A nanobody against a STAS/SEC14 domain-containing protein

The surface our nanobody covers is a stretch of helix and neighboring loops, with a hydrophobic middle and polar and charged side chains around it. It belongs to a STAS/SEC14 domain-containing protein from Bacteroidota, of which the sequence here may be a single domain. All the complexes we look at are computed models, and the binding outcomes are predictions drawn from them, not measurements.

Target sequence: MEVTIDDQDGVIMRRFSGEVCFEDMIESWNRLLTSYPNLKQYKGILTNFLEADIKHEDNNLNGIVEFLKGYLDQLKDLKIAIVMDTPMVTNTIIVGQRVKSLQIKPFSTVEAALQWIEN

Starting nanobody: QVQLQESGGGLVQAGGSLRLSCAASGRTFGIYNMGWFRQAPGTEREFVAAILVSDGSTYYADSVKGRFTISIDKAKNTVYLQMNSLKPEDTAVYYCAALRTGGSGRLKAYWGQGTQVTVSS

Computed backbone of the complex, before any changes:
């Protein structure tokens, strides 16, 4: 598993490749929050799963929801785009609708996600 | 290991209704959500609706909220999409999808073959 985190033009980019589990997702969020202590300067966060092979366990959706609820104040003004092109995008939709105070949307391309973040 | 069979597509006038069905067969134990996606020519496949098998919770794309209703018959492993107040922009191939948790905990995704919905003005 490999994850890169950088930013360009006010958008923080997380890119995953290889096999990704719940713990990898949480660890990368912790890296992002440490590397970007003032998220208010940014337009959004784009997470790219196009090269990732996501492993899912029974309570992963609940775990992701609970993690995001712990960071609502830091995340509430950001657009959070998830780029993936499989039926697993359903999990992103479910998470976004369970944490409605956050703006979380799935896209099948990086270009569509950037357009949404930039409006 | 999971086969998804869509039915119910067709041609309908704007303002009309259609009901899509998707029956799951094969190794259906462990299916934890089912849903619908659609793709019009020249566009990305987009999420339409999903339902969690465990509690019946439903989720919709903003473009279809209030018009489409997803439901499930757990005994038949069949999900339905009731589409009301159809618009020409709803014209697409509609795909059933299922997510299943395998024995290793790895999530497996399955697509159906698709069913055409055409909404004429």
């Amino acid at each position: 598993m490999e994850v890169t985190i950088d930013d360009q033009d006010g958008v923080i980019m997380r890119r995953f490749s290889g096999e990704v589990c719940f713990e990898d997702m949480i660890e990368s969020w912790n890296r992002l929050l440490t590397s970007y202590p003032n998220l208010k300067q940014y337009k959004g966060i784009l997470t790219n799963f196009l090269e990732a092979d996501i492993k899912h366990e029974d309570n992963n959706l609940n775990g992701i929801v609970e993690f995001l609820k712990g960071y609502l104040d830091q995340l509430k003004d950001l657009k959070i785009a998830i780029v993936m092109d499989t039926p697993m995008v359903t999990n992103t939709i479910i998470v976004g609708q369970r944490v409605k105070s956050l703006q979380i949307k799935p896209f099948s391309t990086v270009e569509a996600a950037l357009q949404w973040i930039e409006n | 290991q999971v086969q998804l069979q869509e039915s119910g597509g067709g041609l309908v006038q704007a303002g009309g209704s259609l009901r899509l069905s998707c029956a799951a067969s094969g190794r259906t134990f462990g299916i934890y959500n089912m849903g619908w996606f659609r793709q019009a020519p020249g566009t990305e496949r987009e999420f339409v609706a999903a339902i969690l098998v465990s509690d019946g919770s439903t989720y919709y794309a903003d473009s279809v909220k209030g018009r489409f209703t997803i439901s499930i018959d757990k005994a038949k492993n069949t999900v339905y999409l009731q589409m009301n107040s159809l618009k020409p922009e709803d014209t697409a191939v509609y795909y059933c999808a299922a997510l299943r948790t395998g024995g290793s905990g790895r999530l497996k995704a399955y697509w159906g073959q698709g069913t055409q919905v055409t909404v004429s003005s």

Numbering runs sequentially along each chain, without an antibody scheme. At the start, the binder's F37, A97, L99, A109 and W111 gather around target P87, while its F47 and Y59 lie against the helix carrying target I93, I94 and Q97. Binder E44 hydrogen bonds to target S108 and T109, and binder Y32 and L107 meet target H56. Each variant is compared with the parent sequence, meaning the best design up to that point.

1. We begin in CDR1 with Y32->W, which is predicted to be neutral. The tyrosine rests against target H56 and hydrogen bonds to target N91. Tryptophan touches both and also reaches target L61, but the hydrogen bond is gone. Extra surface may be paying for the lost polar contact. The parent sequence keeps Y32.

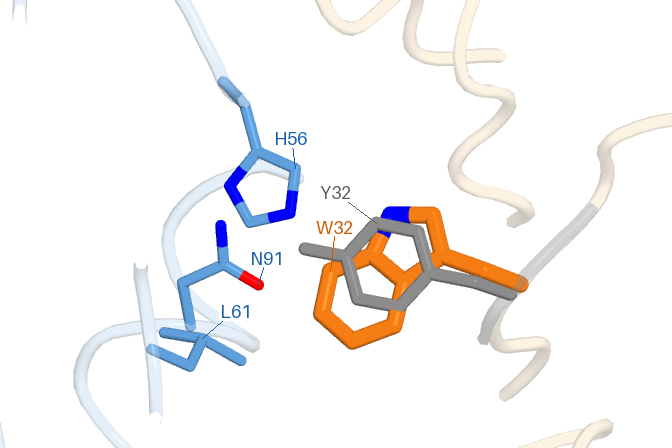
Y32->W beside target H56, L61 and N91, with the old side chain in gray, the new one in orange and the target's residues in blue. Throughout, dashed lines are the polar contacts of just the one model drawn; the text counts only contacts that most of the models share.

2. Y59->F, in CDR2, leaves the ranking about where it is. Both rings lie against target I94 and Q97, so the hydroxyl appears to add little here. We stay with tyrosine.

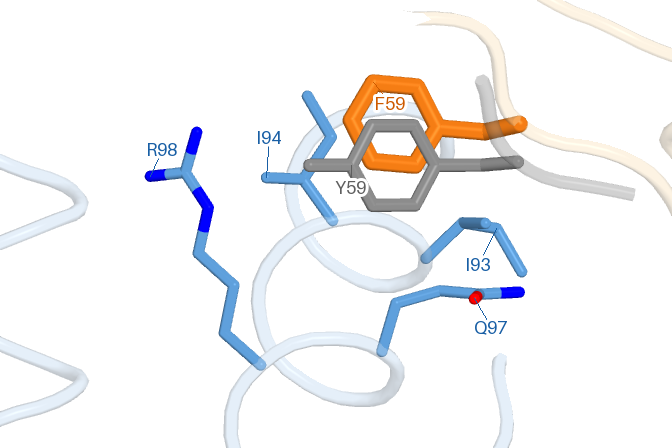
Y59->F with target I93, I94, Q97 and R98.

3. Also in CDR2, L52->V makes no appreciable difference to the calculation. Leucine only grazes target I94, as does valine, so shortening the side chain probably gives up very little. L52 remains.

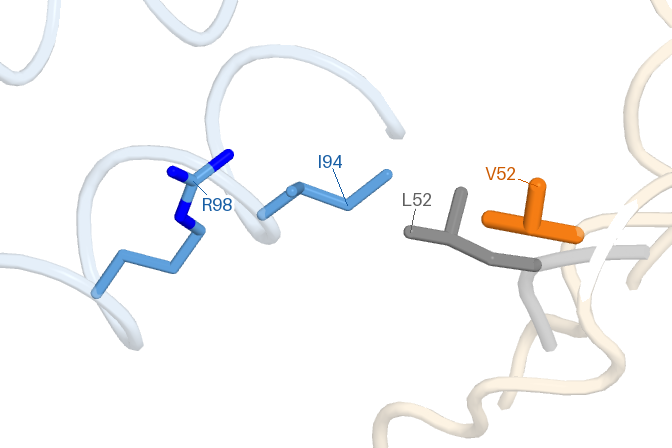
L52->V with target I94 and R98.

4. The pair Y32->R/T101->R ranks better. In CDR1, R32 hydrogen bonds to target H56, replacing the tyrosine's packing there and its bond to target N91. In CDR3, R101 settles against H56, which threonine hardly reaches. Long, positive side chains plausibly suit a region flanked by target E57 and D58, though we cannot divide the credit between them. Both enter the parent sequence.

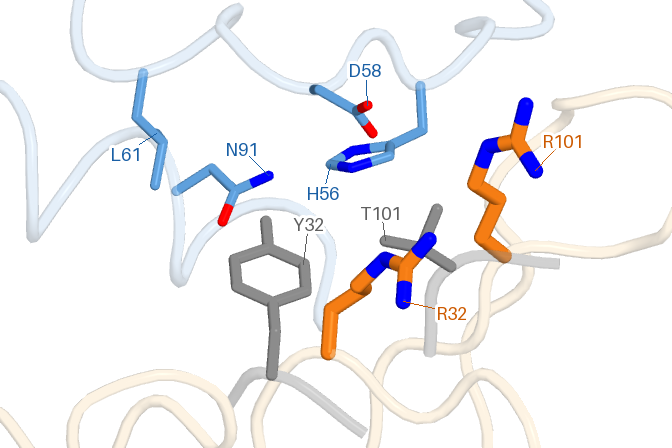
Y32->R/T101->R with target H56, D58, L61 and N91.

5. S57->L/G105->L is disfavored by the calculation. Binder position 57, in CDR2, has no lasting contact with either side chain. In CDR3, G105 makes a backbone-to-backbone hydrogen bond with target H56, whereas leucine leans on target E57 instead. Binder R32 and R101 also lose hold of H56. The cost may come from disturbing these contacts while offering an acidic residue only a greasy partner, but neither edit is tested alone. Both are dropped.

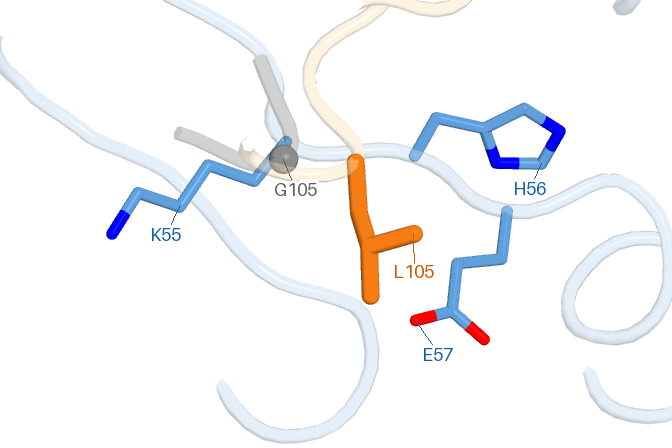
G105->L with target K55, H56 and E57.

6. The CDR1 edit N33->D is predicted to be beneficial. Asparagine hydrogen bonds to target N91, while aspartate merely brushes target T90, so the explanation seems to lie next door. Binder R32 leaves target H56, moves against target D58 and takes over the bond to N91. Binder R101 and G105 also let go of H56, and binder E44 gains contact with target F107. The aspartate may help by repositioning the neighboring arginine. D33 is carried forward.

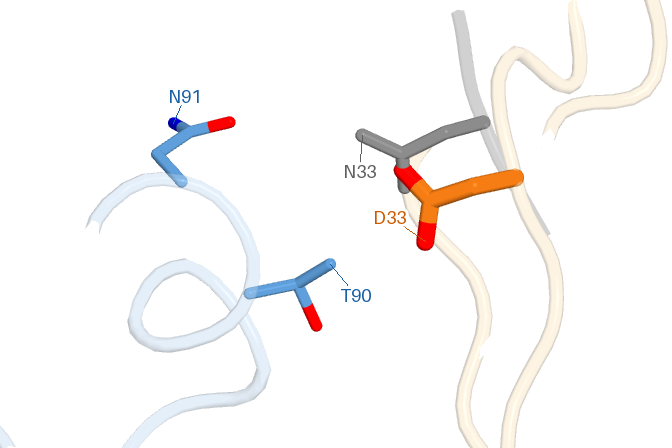
N33->D with target T90 and N91.

7. With Y59->N/A98->Y, the design ranks far worse. In the parent sequence, Y59 covers target I93, I94 and Q97, and A98 in CDR3 only skims target P87. The variant cannot be placed reliably on the target, so we have no new contacts to read. Removing a ring from a hydrophobic patch could be responsible, as could forcing one into an alanine's space. Neither edit is kept.

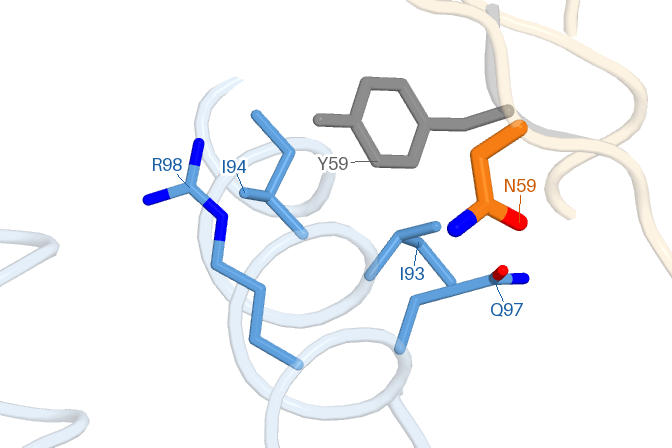
Y59->N, with the variant laid onto the parent sequence's pose, beside target I93, I94, Q97 and R98.

8. R32->D/L107->I is strongly disfavored. Before the edits, R32 forms a salt bridge with target D58 and a hydrogen bond with target N91. L107, in CDR3, lies against target H56 and M88 and pairs its backbone with that of H56. Afterward the model yields no trustworthy arrangement. An aspartate facing D58 would turn attraction into repulsion, a reasonable suspect, although the isoleucine may contribute. The parent sequence stands.

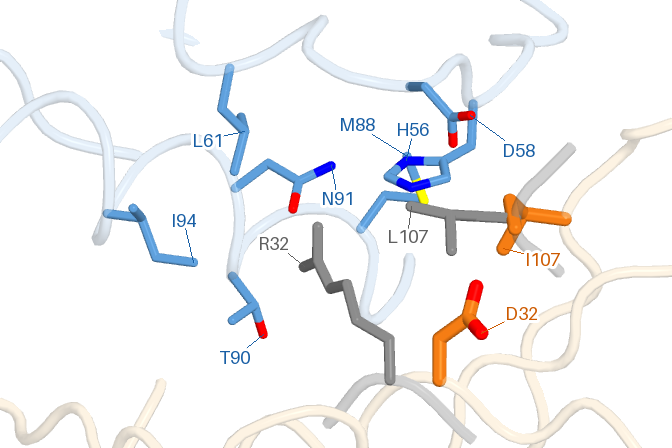
R32->D/L107->I with target H56, D58, L61, M88, T90, N91 and I94.

9. The calculation puts L52->W/L107->I far below the parent sequence. Tryptophan reaches target L61 and I94, where leucine has only a glancing contact with I94. Isoleucine still touches target H56 and M88 but lacks the backbone bond to H56. Meanwhile binder R32 loses target D58, salt bridge included, and binder E44 loses target A112. The large ring may crowd the site, or branching close to the backbone may disturb CDR3. Either way, the added hydrophobic contact does not appear to compensate, and we discard both edits.

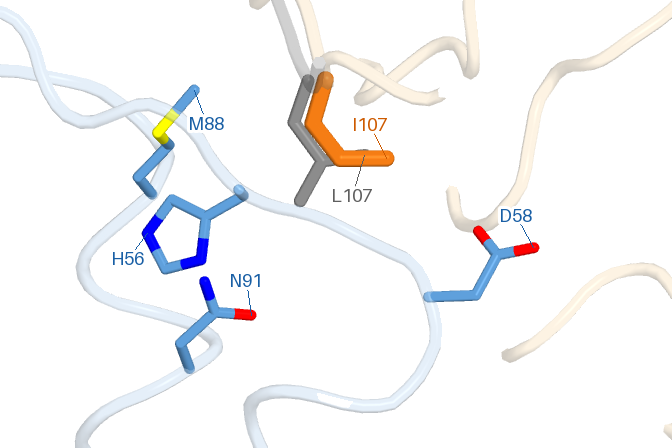
L107->I with target H56, D58, M88 and N91.

10. L99->Q, in CDR3, is favored by the calculation. Glutamine keeps the leucine's contacts with target P87 and M88 and adds a hydrogen bond to target N91. Elsewhere, binder F47 gains target T90, while binder L107 releases target M88 and binder E44 releases target A112. Glutamine seems to fit this border between nonpolar and polar surface, with a stem that packs and an amide that bonds. Q99 joins the parent sequence.

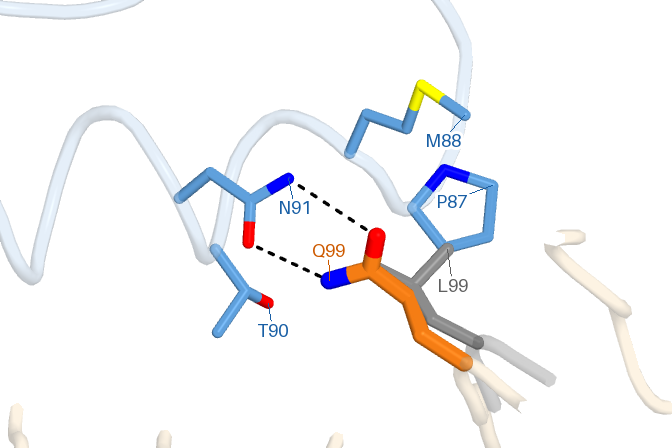
L99->Q with target P87, M88, T90 and N91.

11. For G56->D in CDR2, the prediction is essentially unchanged. Neither residue makes a persistent contact with the target, so the new charge probably has nothing to act on. We keep the glycine.

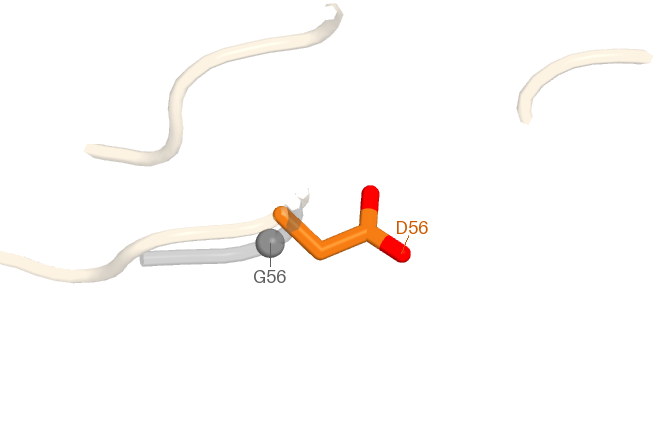
G56->D, with no target residue close enough to be drawn.

12. Back in CDR3, G105->R/R106->N ranks better. Glycine sits at the fringe of target H56, E57 and D58, whereas R105 lies along E57 and forms a salt bridge with it. At binder position 106, asparagine keeps the contact with target K55 but gives up the arginine's salt bridge to target D53. Shifting the positive charge toward E57 and away from a lysine may explain the gain, though the edits are not separated. Both are carried forward.

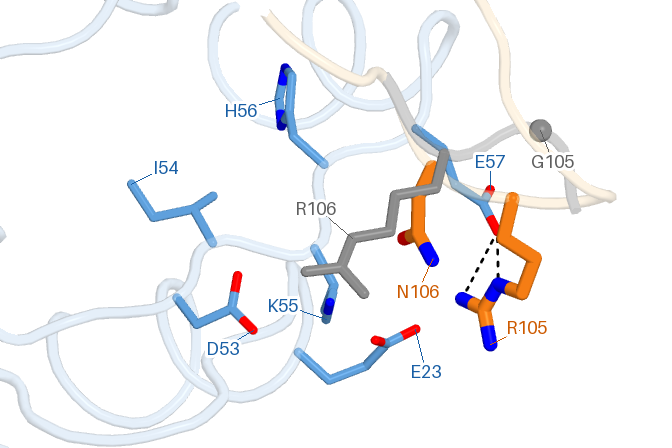
G105->R/R106->N with target E23, D53, I54, K55, H56 and E57.

13. R32->I is predicted to be strongly deleterious. The arginine's salt bridge to target D58 and hydrogen bond to target N91 vanish, and isoleucine finds no stable partner. Binder L107 also loses its backbone bond to target H56. A new backbone bond from binder Y60 to target Q97, and renewed contact between L107 and target M88, evidently do not make up for this. As a single edit, it is our most direct evidence that the arginine matters in this parent sequence, and R32 stays.

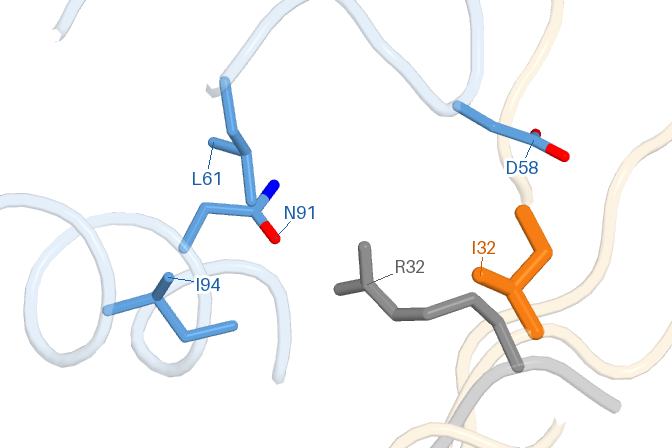
R32->I with target D58, L61, N91 and I94.

14. R105->Y/N106->D comes out about level with the parent sequence. Tyrosine trades the salt bridge with target E57 for a backbone-to-backbone hydrogen bond with target D58. Aspartate gives up the contact with target K55 and brings its negative charge near E57. We might expect a penalty, and the contacts do not fully explain its absence, but the E57 salt bridge appears replaceable. R105 and N106 remain.

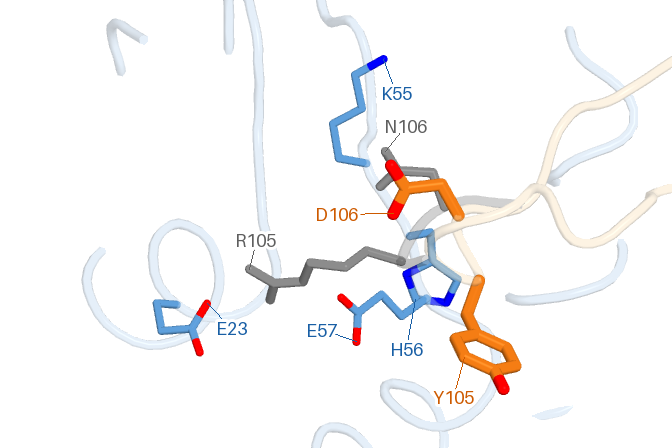
R105->Y/N106->D with target E23, K55, H56 and E57.

15. The reversion Q99->L ranks much worse. Leucine lies against target P87 and M88 but cannot make the glutamine's hydrogen bond to target N91. Binder L107 regains target M88, and binder F47 loses target T90. This largely mirrors variant 10 and supports the inference that the amide is worth more than extra hydrophobic contact. Q99 is retained.

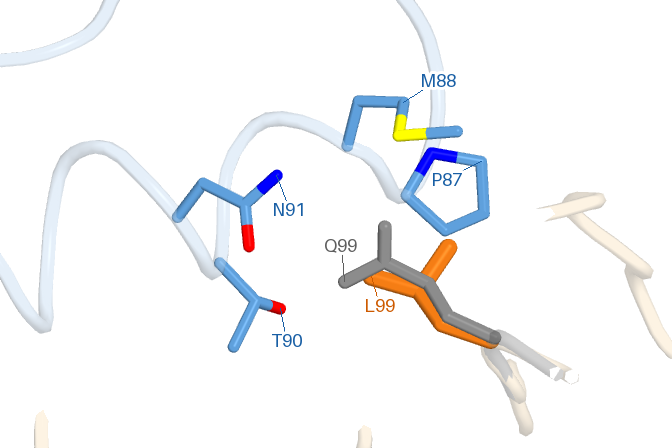
Q99->L with target P87, M88, T90 and N91.

16. R32->Y/D33->V is heavily disfavored by the calculation. Tyrosine packs and hydrogen bonds at target H56, abandoning the arginine's partners, target D58 and N91. Valine grazes target T90, as aspartate does, and also target I94. The whole binder shifts: its L52, Y60 and R105 gain contacts with target I94, Q97 and L50, respectively, but its F37 leaves target P87, and its E44 loses packing against target S108 and a bond to the backbone of target T109. Losing the D58 anchor may allow this drift, although the valine's share is unknown. Neither edit is adopted.

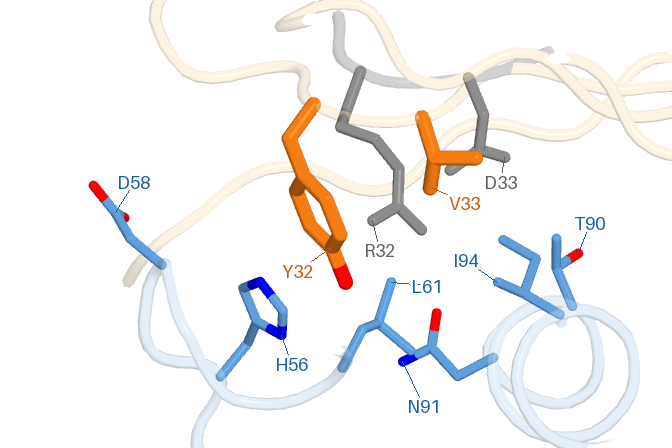
R32->Y/D33->V with target H56, D58, L61, T90, N91 and I94.

The best design overall is variant 12, carrying Y32->R/N33->D/L99->Q/T101->R/G105->R/R106->N. It ranks far better than the starting nanobody, and its interface is modeled with confidence.

Final nanobody: QVQLQESGGGLVQAGGSLRLSCAASGRTFGIRDMGWFRQAPGTEREFVAAILVSDGSTYYADSVKGRFTISIDKAKNTVYLQMNSLKPEDTAVYYCAAQRRGGSRNLKAYWGQGTQVTVSS

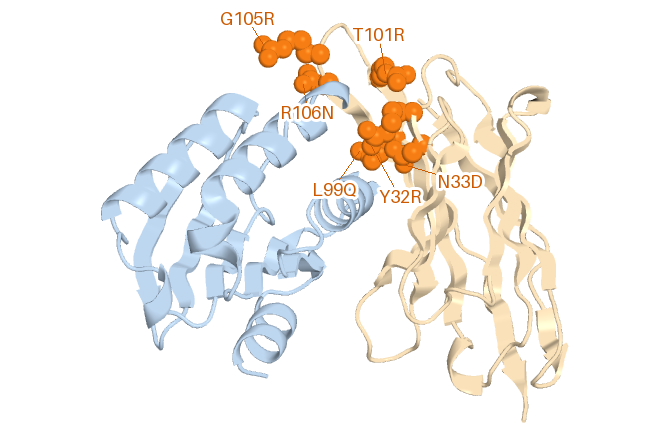
The final complex, with the target in pale blue, the binder in pale orange and the side chains that differ from the start as orange spheres.

So what does this target want? The predictions favor a hydrophobic center with well-placed polar partners beside it. Binder F37, A97, A109 and W111 surround target P87, binder F47 covers target T90 and I93, and binder E44 hydrogen bonds at target S108 and T109, though none of these is varied here. At binder position 59, either tyrosine or phenylalanine serves against the target helix.

The clearest preferences are for arginine at binder position 32, bridging target D58 and N91, aspartate beside it at 33, and glutamine at 99, also bonding to N91. Binder R101 and R105 form salt bridges with target D58 and E57, respectively, but each arrives in a paired edit, and 105 also accepts tyrosine alongside D106. Binder L107 holds target H56 through both side chain and backbone.

Once that network is in place, the predictions argue against replacing R32 with a hydrophobic or acidic residue, or Q99 with leucine. On the weaker evidence of paired edits, they also discourage isoleucine at binder position 107, leucines at 57 and 105, bulky rings at 52 or 98, and losing the ring at 59. Small changes where the binder hardly meets the target, at 52 and 56, are predicted to gain nothing.